Q: A tyrosine sits on a helix beside an exposed strand of the target, a nucleoside-diphosphate sugar epimerase from Paenibacillus. What are the starting sequences?

Target: MDIRAYRAHIDKLVRRAGIDDWVRSIVIVPSMIYGKALGLPAESAQVPQLVRKSQEMGAGVHVGKGVNRWSNVHIKDLAQLYLLALVKAPSASYFFAENGEDSFGDIAKAISEALGYQGKTISWSVNDAIAELGDWVRSSLASNSRVRGVNVRKLLGWEPKEEPLLSWIGHNLY

Binder, a 63-residue minibinder: RKFKLSNGETAESEEELREFLEYLLSAVASGRFSSPEKRKKVEEEGNILLIEAGDEKVLFAMF

In silico complex, binder last:
Amino acid sequence: MDIRAYRAHIDKLVRRAGIDDWVRSIVIVPSMIYGKALGLPAESAQVPQLVRKSQEMGAGVHVGKGVNRWSNVHIKDLAQLYLLALVKAPSASYFFAENGEDSFGDIAKAISEALGYQGKTISWSVNDAIAELGDWVRSSLASNSRVRGVNVRKLLGWEPKEEPLLSWIGHNLY
Amino acid sequence: RKFKLSNGETAESEEELREFLEYLLSAVASGRFSSPEKRKKVEEEGNILLIEAGDEKVLFAMF
């Protein structure tokens, strides 16, 4: 049941395959992905779930105090990173992918403004959120995930071009 | 240039490959942060992608 151990195991297998020279292997660890994409189910991503709950409650929703922060990356910038890595990345590379970091309180406020709730926010208790969405809330909406993608910029020339998350919410939920 | 993906798709250009990558990353993101059952399924079925481009094989961890 330890998701981090499972991910670490997969990362090791992929890197090992590259070390053994049968393939060029690349590990990319995305942060919280946002943006519209073909086929994305809205109800299963972090931001869309908060938007749906916020519409239900008439205020921008954050779990707990909303001081927890997550690194994030736009889906189009992330896809470009995979393409750059395909062309340029050395075998057995390991990269973090992010183009920003925001607190869930600020995300909730941006959602509130975009939906016409004038910046009002409301706390969704951790227990109630778990009851509705399941226990993974502890490792997602109620936790911190802060990373920096220095190597992808320096080694691959990755230049994110899309709107930062809070700006994107203001323009694309409306 | 053609790209063969281990999920059975073939991209006929870099632009088409980018579209496939956006779709696959969206599916990973959706399953990863929805429910434990969906997350496990994504990690078992879609967390590794092999791309063949000419004679080269590139293996990604997708999550």

A: That tyrosine is the target's Tyr82. The binder lays its first helix against it and pairs its fourth strand with the target's strand at Arg24 and Ile26. All structures and outcomes here are computed predictions, untested by experiment. Each variant carries mutations in the binder and is compared with the parent, the best design so far.

Q: How would binding shift if the binder took on F3R, F33Y and S34N?

A: It is predicted to weaken. Arg3 still reaches the target's Leu86, but Tyr33 loses the loop contact Phe33 had with the target's Trp136. Position 34 makes no lasting contact either way. The lost aromatic contact may matter, as may placing a charge beside leucine.

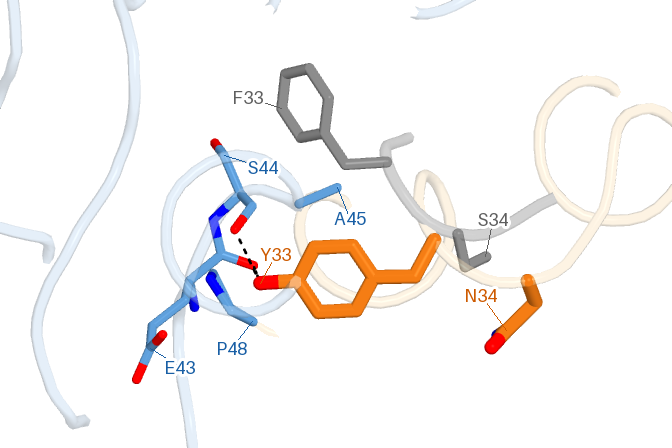
F33Y and S34N near the target's Glu43, Ser44, Ala45 and Pro48, with old side chains gray, new ones orange and target residues blue. These views use one predicted model apiece and draw its polar contacts as dashes; some don't hold up in repeat predictions, and the text doesn't count them.

Q: Would the S34G, F63I variant bind weaker than the parent, or stronger?

A: Stronger, the predictions say, and it becomes the parent. The terminal Phe63 lay against the target's Arg7. Ile63 instead nestles among the target's Met1, Val27, Val29 and Tyr94 and hydrogen bonds backbone to backbone with Ile28. Isoleucine favors strands and plausibly extends the pairing. Gly34 makes no stable contact, though it could help the loop bend.

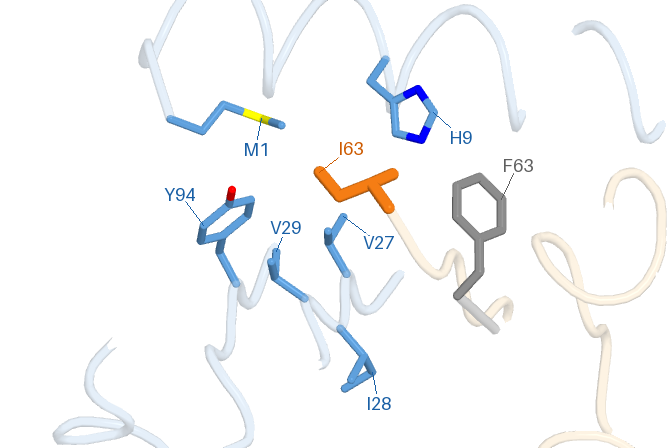
F63I with the target's Met1, Val27, Ile28, Val29 and Tyr94.

Q: Is the L17I, I63M variant a poorer binder than the parent?

A: Yes, a far poorer one in the predictions. Met63 shifts to the target's Arg7 and Pro30, giving up the backbone bond to Ile28, and the binder's Arg32 comes near the like-charged Arg7. Ile17 keeps the target's Leu83 and adds Leu86, but its branching may suit the binder's first helix less well.

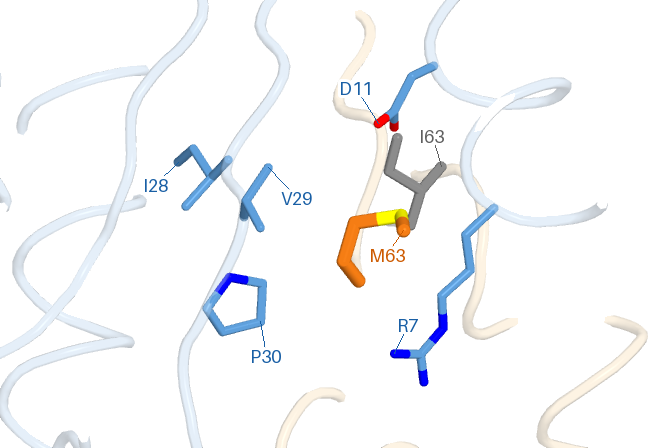
I63M with the target's Arg7, Ile28, Val29 and Pro30.

Q: How does the L21K, F60Y variant compare with the parent in affinity?

A: It is predicted to fall far short, and its placement is too uncertain to describe new contacts. In the parent, Leu21 touches the target's Tyr82 and Leu83, while Phe60 sits among Ile26, Ile28, Tyr82, Ala85 and Leu86. Burying a charge or a hydroxyl in that greasy patch is probably costly.

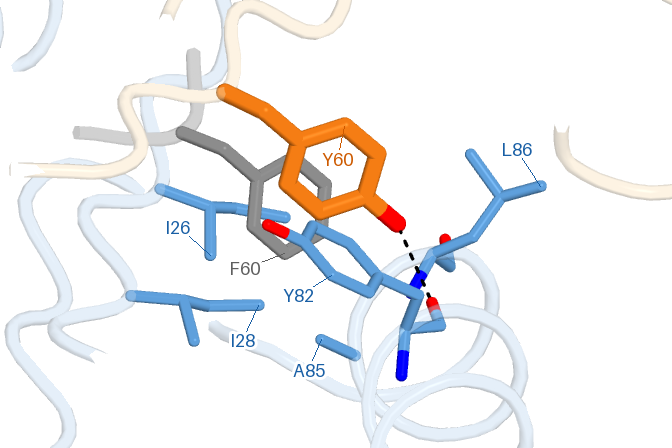
F60Y with the target's Ile26, Ile28, Tyr82, Ala85 and Leu86.

Q: What would L59K and F60G do to binding?

A: It is expected to weaken sharply. Lys59 keeps the backbone bonds to the target's Arg24 and Ile26, but Gly60 only grazes Val14 and Ile26, and the binder shifts. Removing the ring empties the hydrophobic pocket, so strand pairing alone seems insufficient.

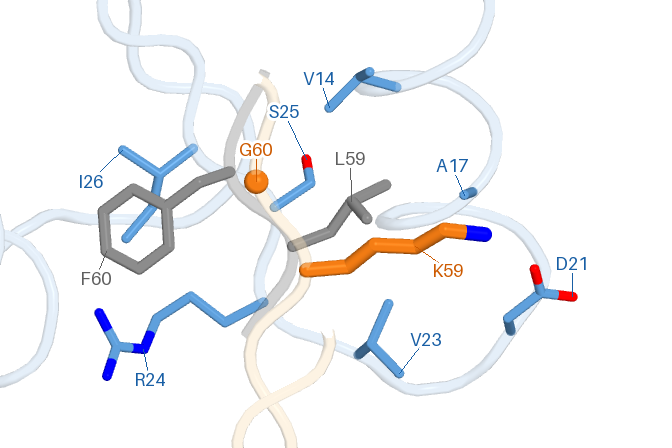
L59K and F60G with the target's Val14, Val23, Arg24 and Ile26.

Q: Would the Y23I, A29N, F33I variant bind weaker or stronger?

A: Probably neither; the predictions are roughly equal, and the parent stays. Ile23 loses Tyr23's contact with the target's Leu40. Asn29 stays against the target's Ile33 and adds a hydrogen bond to the Glu43 backbone. The binder's Ile33 reaches the target's Ala45, whereas this parent's Phe33 has no regular partner. Gains and losses may cancel.

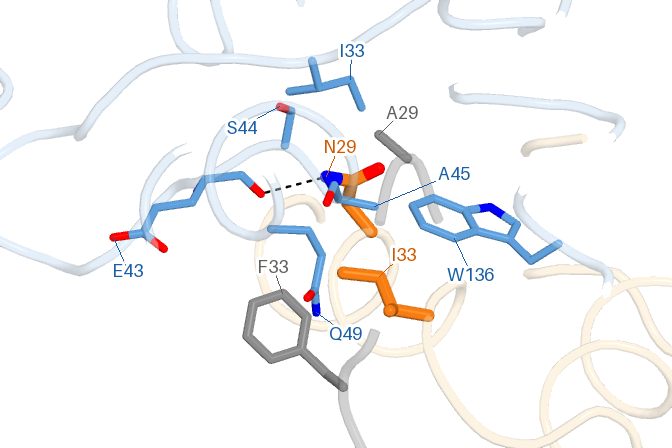
F33I and A29N with the target's Ile33, Glu43, Ala45 and Trp136.

Q: Is the I51L, A61L variant a poorer binder?

A: No, it is modelled as equivalent, and is not kept. Leu51, on the third strand, meets the target's Leu86 as isoleucine did. Leu61 retains the backbone bonds to the target's Ile26 and Ile28 and adds a contact with His9. Both positions seem to tolerate these hydrophobic swaps.

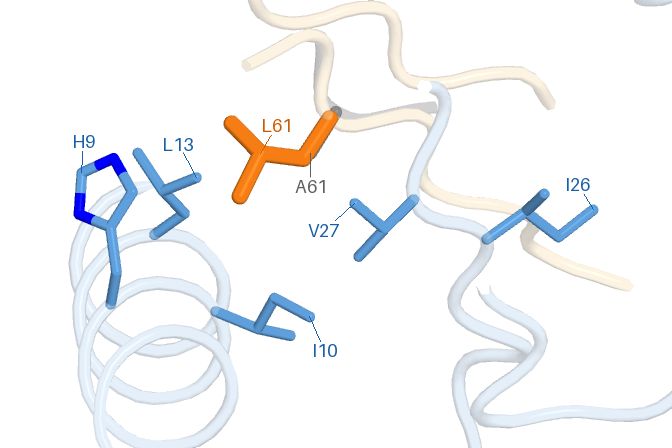
A61L with the target's His9, Ile26 and Val27.

Q: How does the E14T, L17F, L25M variant compare in affinity?

A: It falls far short of the parent in the predictions. All three lie on the first helix. Thr14 meets the target's Leu83 more fully, Phe17 adds Leu86, and Met25 keeps Ile75, Leu78, Ala79 and Tyr82. Ile63 loses the target's Met1, but the contacts hardly explain so large a drop.

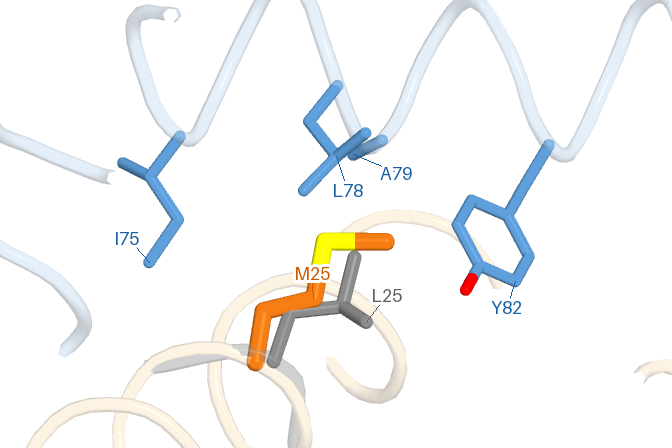
L25M with the target's Ile75, Leu78, Ala79 and Tyr82.

Q: How would binding shift with L17A and L21M?

A: It would likely weaken greatly, as computed. Ala17 is too short to hold the target's Leu83. Met21 keeps the target's Tyr82 and Leu83 and adds Leu86, but a flexible methionine may not make up for the gap beside it.

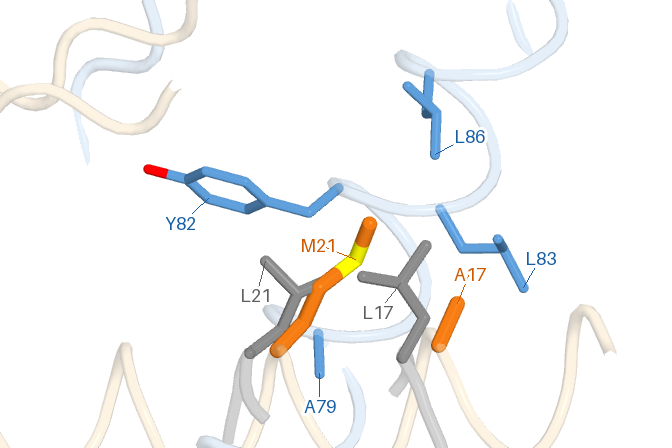
L21M and L17A with the target's Ala79, Tyr82, Leu83 and Leu86.

Q: Would the E14L, I51A, L59F variant bind weaker or stronger?

A: Much weaker, by prediction. Leu14 merely brushes the target's Leu83, much as glutamate did. Ala51 loses the target's Leu86, while Phe59 keeps the strand pairing and adds Val14, Val23 and Ser25. Uncovering Leu86, or hollowing the binder's own core, may outweigh the added ring.

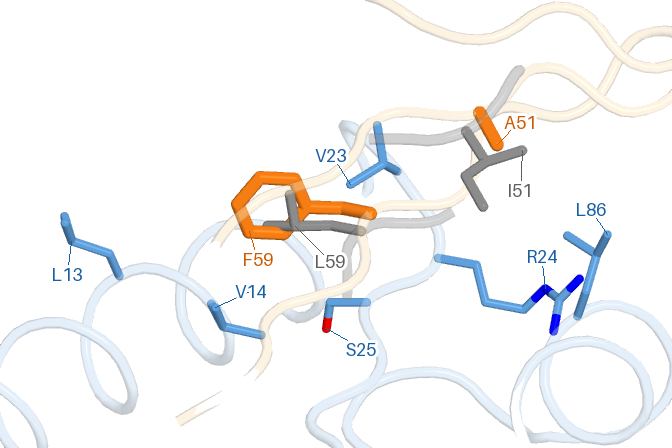
L59F and I51A with the target's Val14, Val23, Ser25 and Leu86.

Q: Is the L50N, L59I variant a poorer binder?

A: Yes, it is predicted to be poorer. Asn50 gives up Leu50's light touch on the target's Ile19 and Val23. Ile59 preserves the backbone bonds and contacts the target's Val23. These changes are small, so asparagine may instead be unsettling the binder's third strand.

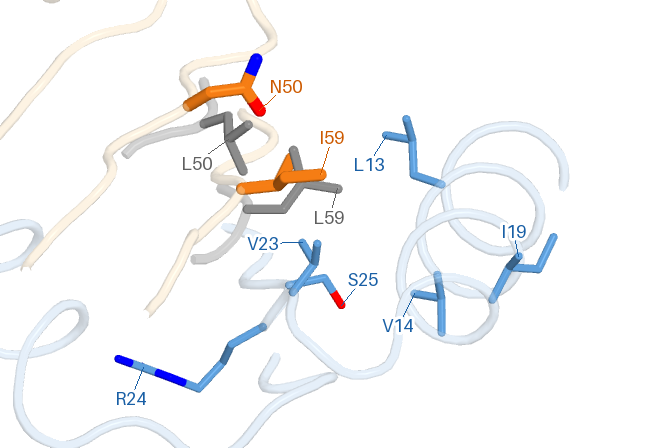
L59I and L50N with the target's Ile19, Val23 and Arg24.

Q: How does the E14R, L24Y, M62T variant compare in affinity?

A: It outperforms the parent in the predictions and replaces it. Thr62 keeps Met62's contact with the target's Pro30 and adds a hydrogen bond to Tyr82. Arg14 rests on the target's Leu83, and the binder's Tyr24 skims Tyr82. The binder's Arg32 also gains bonds to the target's backbone at Pro30 and Ser31. Threonine suits a strand and offers the tyrosine a polar partner, but its share cannot be separated.

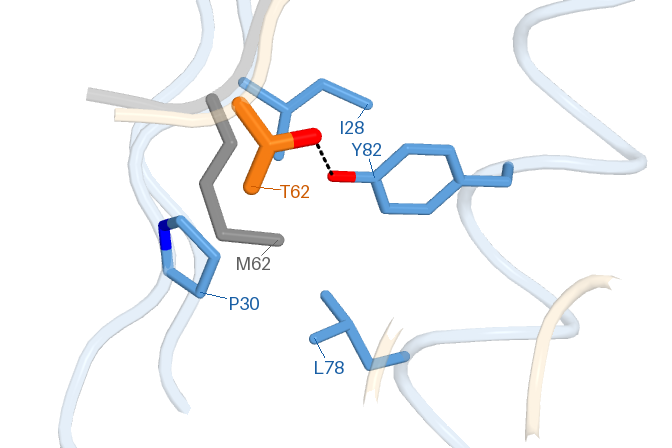
M62T with the target's Ile28, Pro30, Leu78 and Tyr82.

Q: What would L17W, F33Y and I63L do to binding?

A: It is expected to weaken markedly. Trp17 still meets the target's Leu83, but the binder's Arg14 loses it. Tyr33 touches the target's Ala45, Gln46 and Trp136, yet lacks this parent's contacts with Trp70 and Ser140 and its backbone bond to Trp136. Leu63 keeps the pairing with the target's Ile28, so suspicion falls more on the larger aromatics.

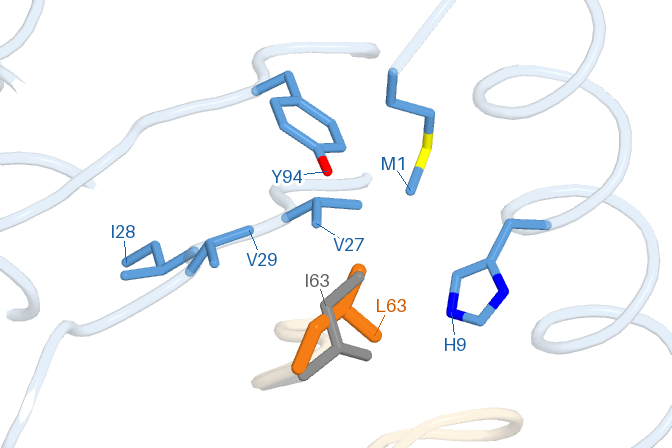
I63L with the target's Val27, Ile28, Val29 and Tyr94.

Q: Would the R14E, L17Y, E56D variant bind weaker or stronger?

A: Far weaker, according to the predictions. Glu14 still touches the target's Leu83, and Asp56 keeps the salt bridge to Arg24. Tyr17 spans the target's Leu83 and Leu86, while the binder's Leu21 loses Leu83 and Phe33 loses its bond to Trp136. The ring may disturb how the helix sits.

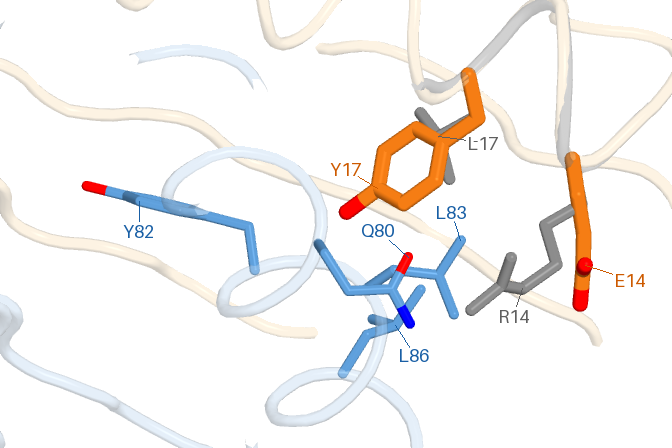
L17Y and R14E with the target's Gln80, Tyr82, Leu83 and Leu86.

Q: Is the L25Q, S26G variant a poorer binder?

A: Yes, poorer as modelled. Gln25 gains a hydrogen bond to the target's Tyr82 but loses Ala79 and puts an amide beside the nonpolar Ile75 and Leu78. Gly26 loses the target's Leu40 and may loosen the helix. The new bond seems not to repay these costs.

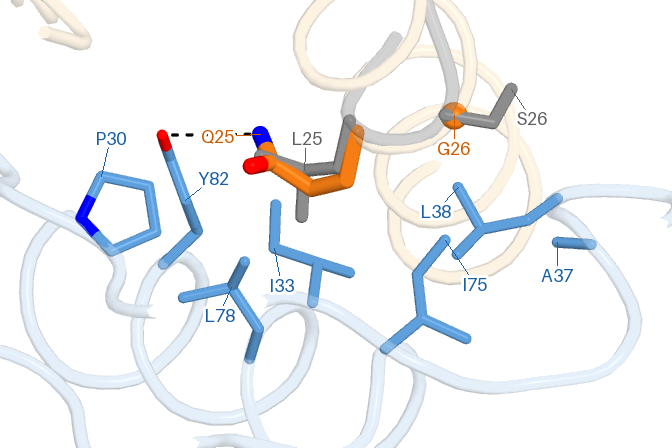
L25Q and S26G with the target's Ile75, Leu78 and Tyr82.

Q: How does the L21N, E43D variant compare in affinity?

A: It is predicted to fall far short. Leu21 covered the target's Ala79, Tyr82 and Leu83, whereas the polar Asn21 reaches only Ala79. On the second helix, Asp43 loses the backbone bond Glu43 made to the target's His9. Losing hydrophobic cover at the center is the likelier cause.

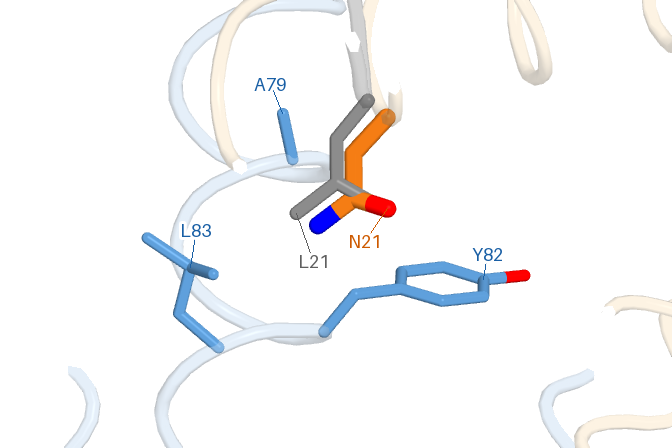
L21N with the target's Ala79, Tyr82 and Leu83.

Q: How would binding shift with V58Q and L59D?

A: It is expected to weaken drastically, and no reliable arrangement emerges. In the parent, Val58 lies against the target's Arg24, Ile26 and Leu86, and Leu59 touches Val23 while pairing with the strand. Polar side chains probably suit these surfaces badly, and aspartate is a poor strand former.

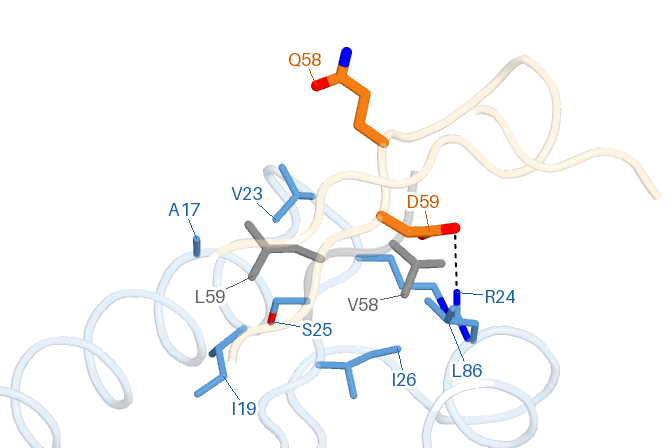
L59D and V58Q with the target's Val23, Arg24, Ile26 and Leu86.

Q: Which design comes out best overall?

A: The one carrying S34G, F63I, E14R, L24Y and M62T. It is predicted to bind far better than the start, with a confidently modelled interface.

Final sequence: RKFKLSNGETAESREELREFLEYYLSAVASGRFGSPEKRKKVEEEGNILLIEAGDEKVLFATI

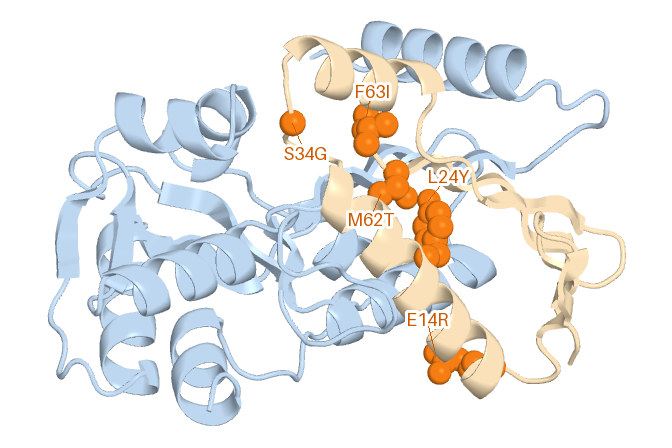
The final complex, with the target pale blue, the binder pale orange and side chains that differ from the start as orange spheres.

Q: What does this target want from a binder?

A: The predictions favor a strand paired with the target's Arg24, Ile26 and Ile28, beside a hydrophobic helix face covering Ile75 through Leu86. On the binder's strand, that means nonpolar Val58 and Leu59, Phe60 in the pocket, Thr62 bonding to the target's Tyr82, and Ile63 extending the pairing. Glu56 adds a salt bridge to the target's Arg24. On the helix, they favor leucines at 17, 21 and 25, with isoleucine or leucine nearby at 51.

They disfavor polar or charged side chains at 21, 25, 58 and 59, shrinking 51 or 60, and tyrosine at 33. Every variant replacing Leu17 fares far worse, even when it adds contacts. Since the mutations all come in groups, each of these preferences remains an inference.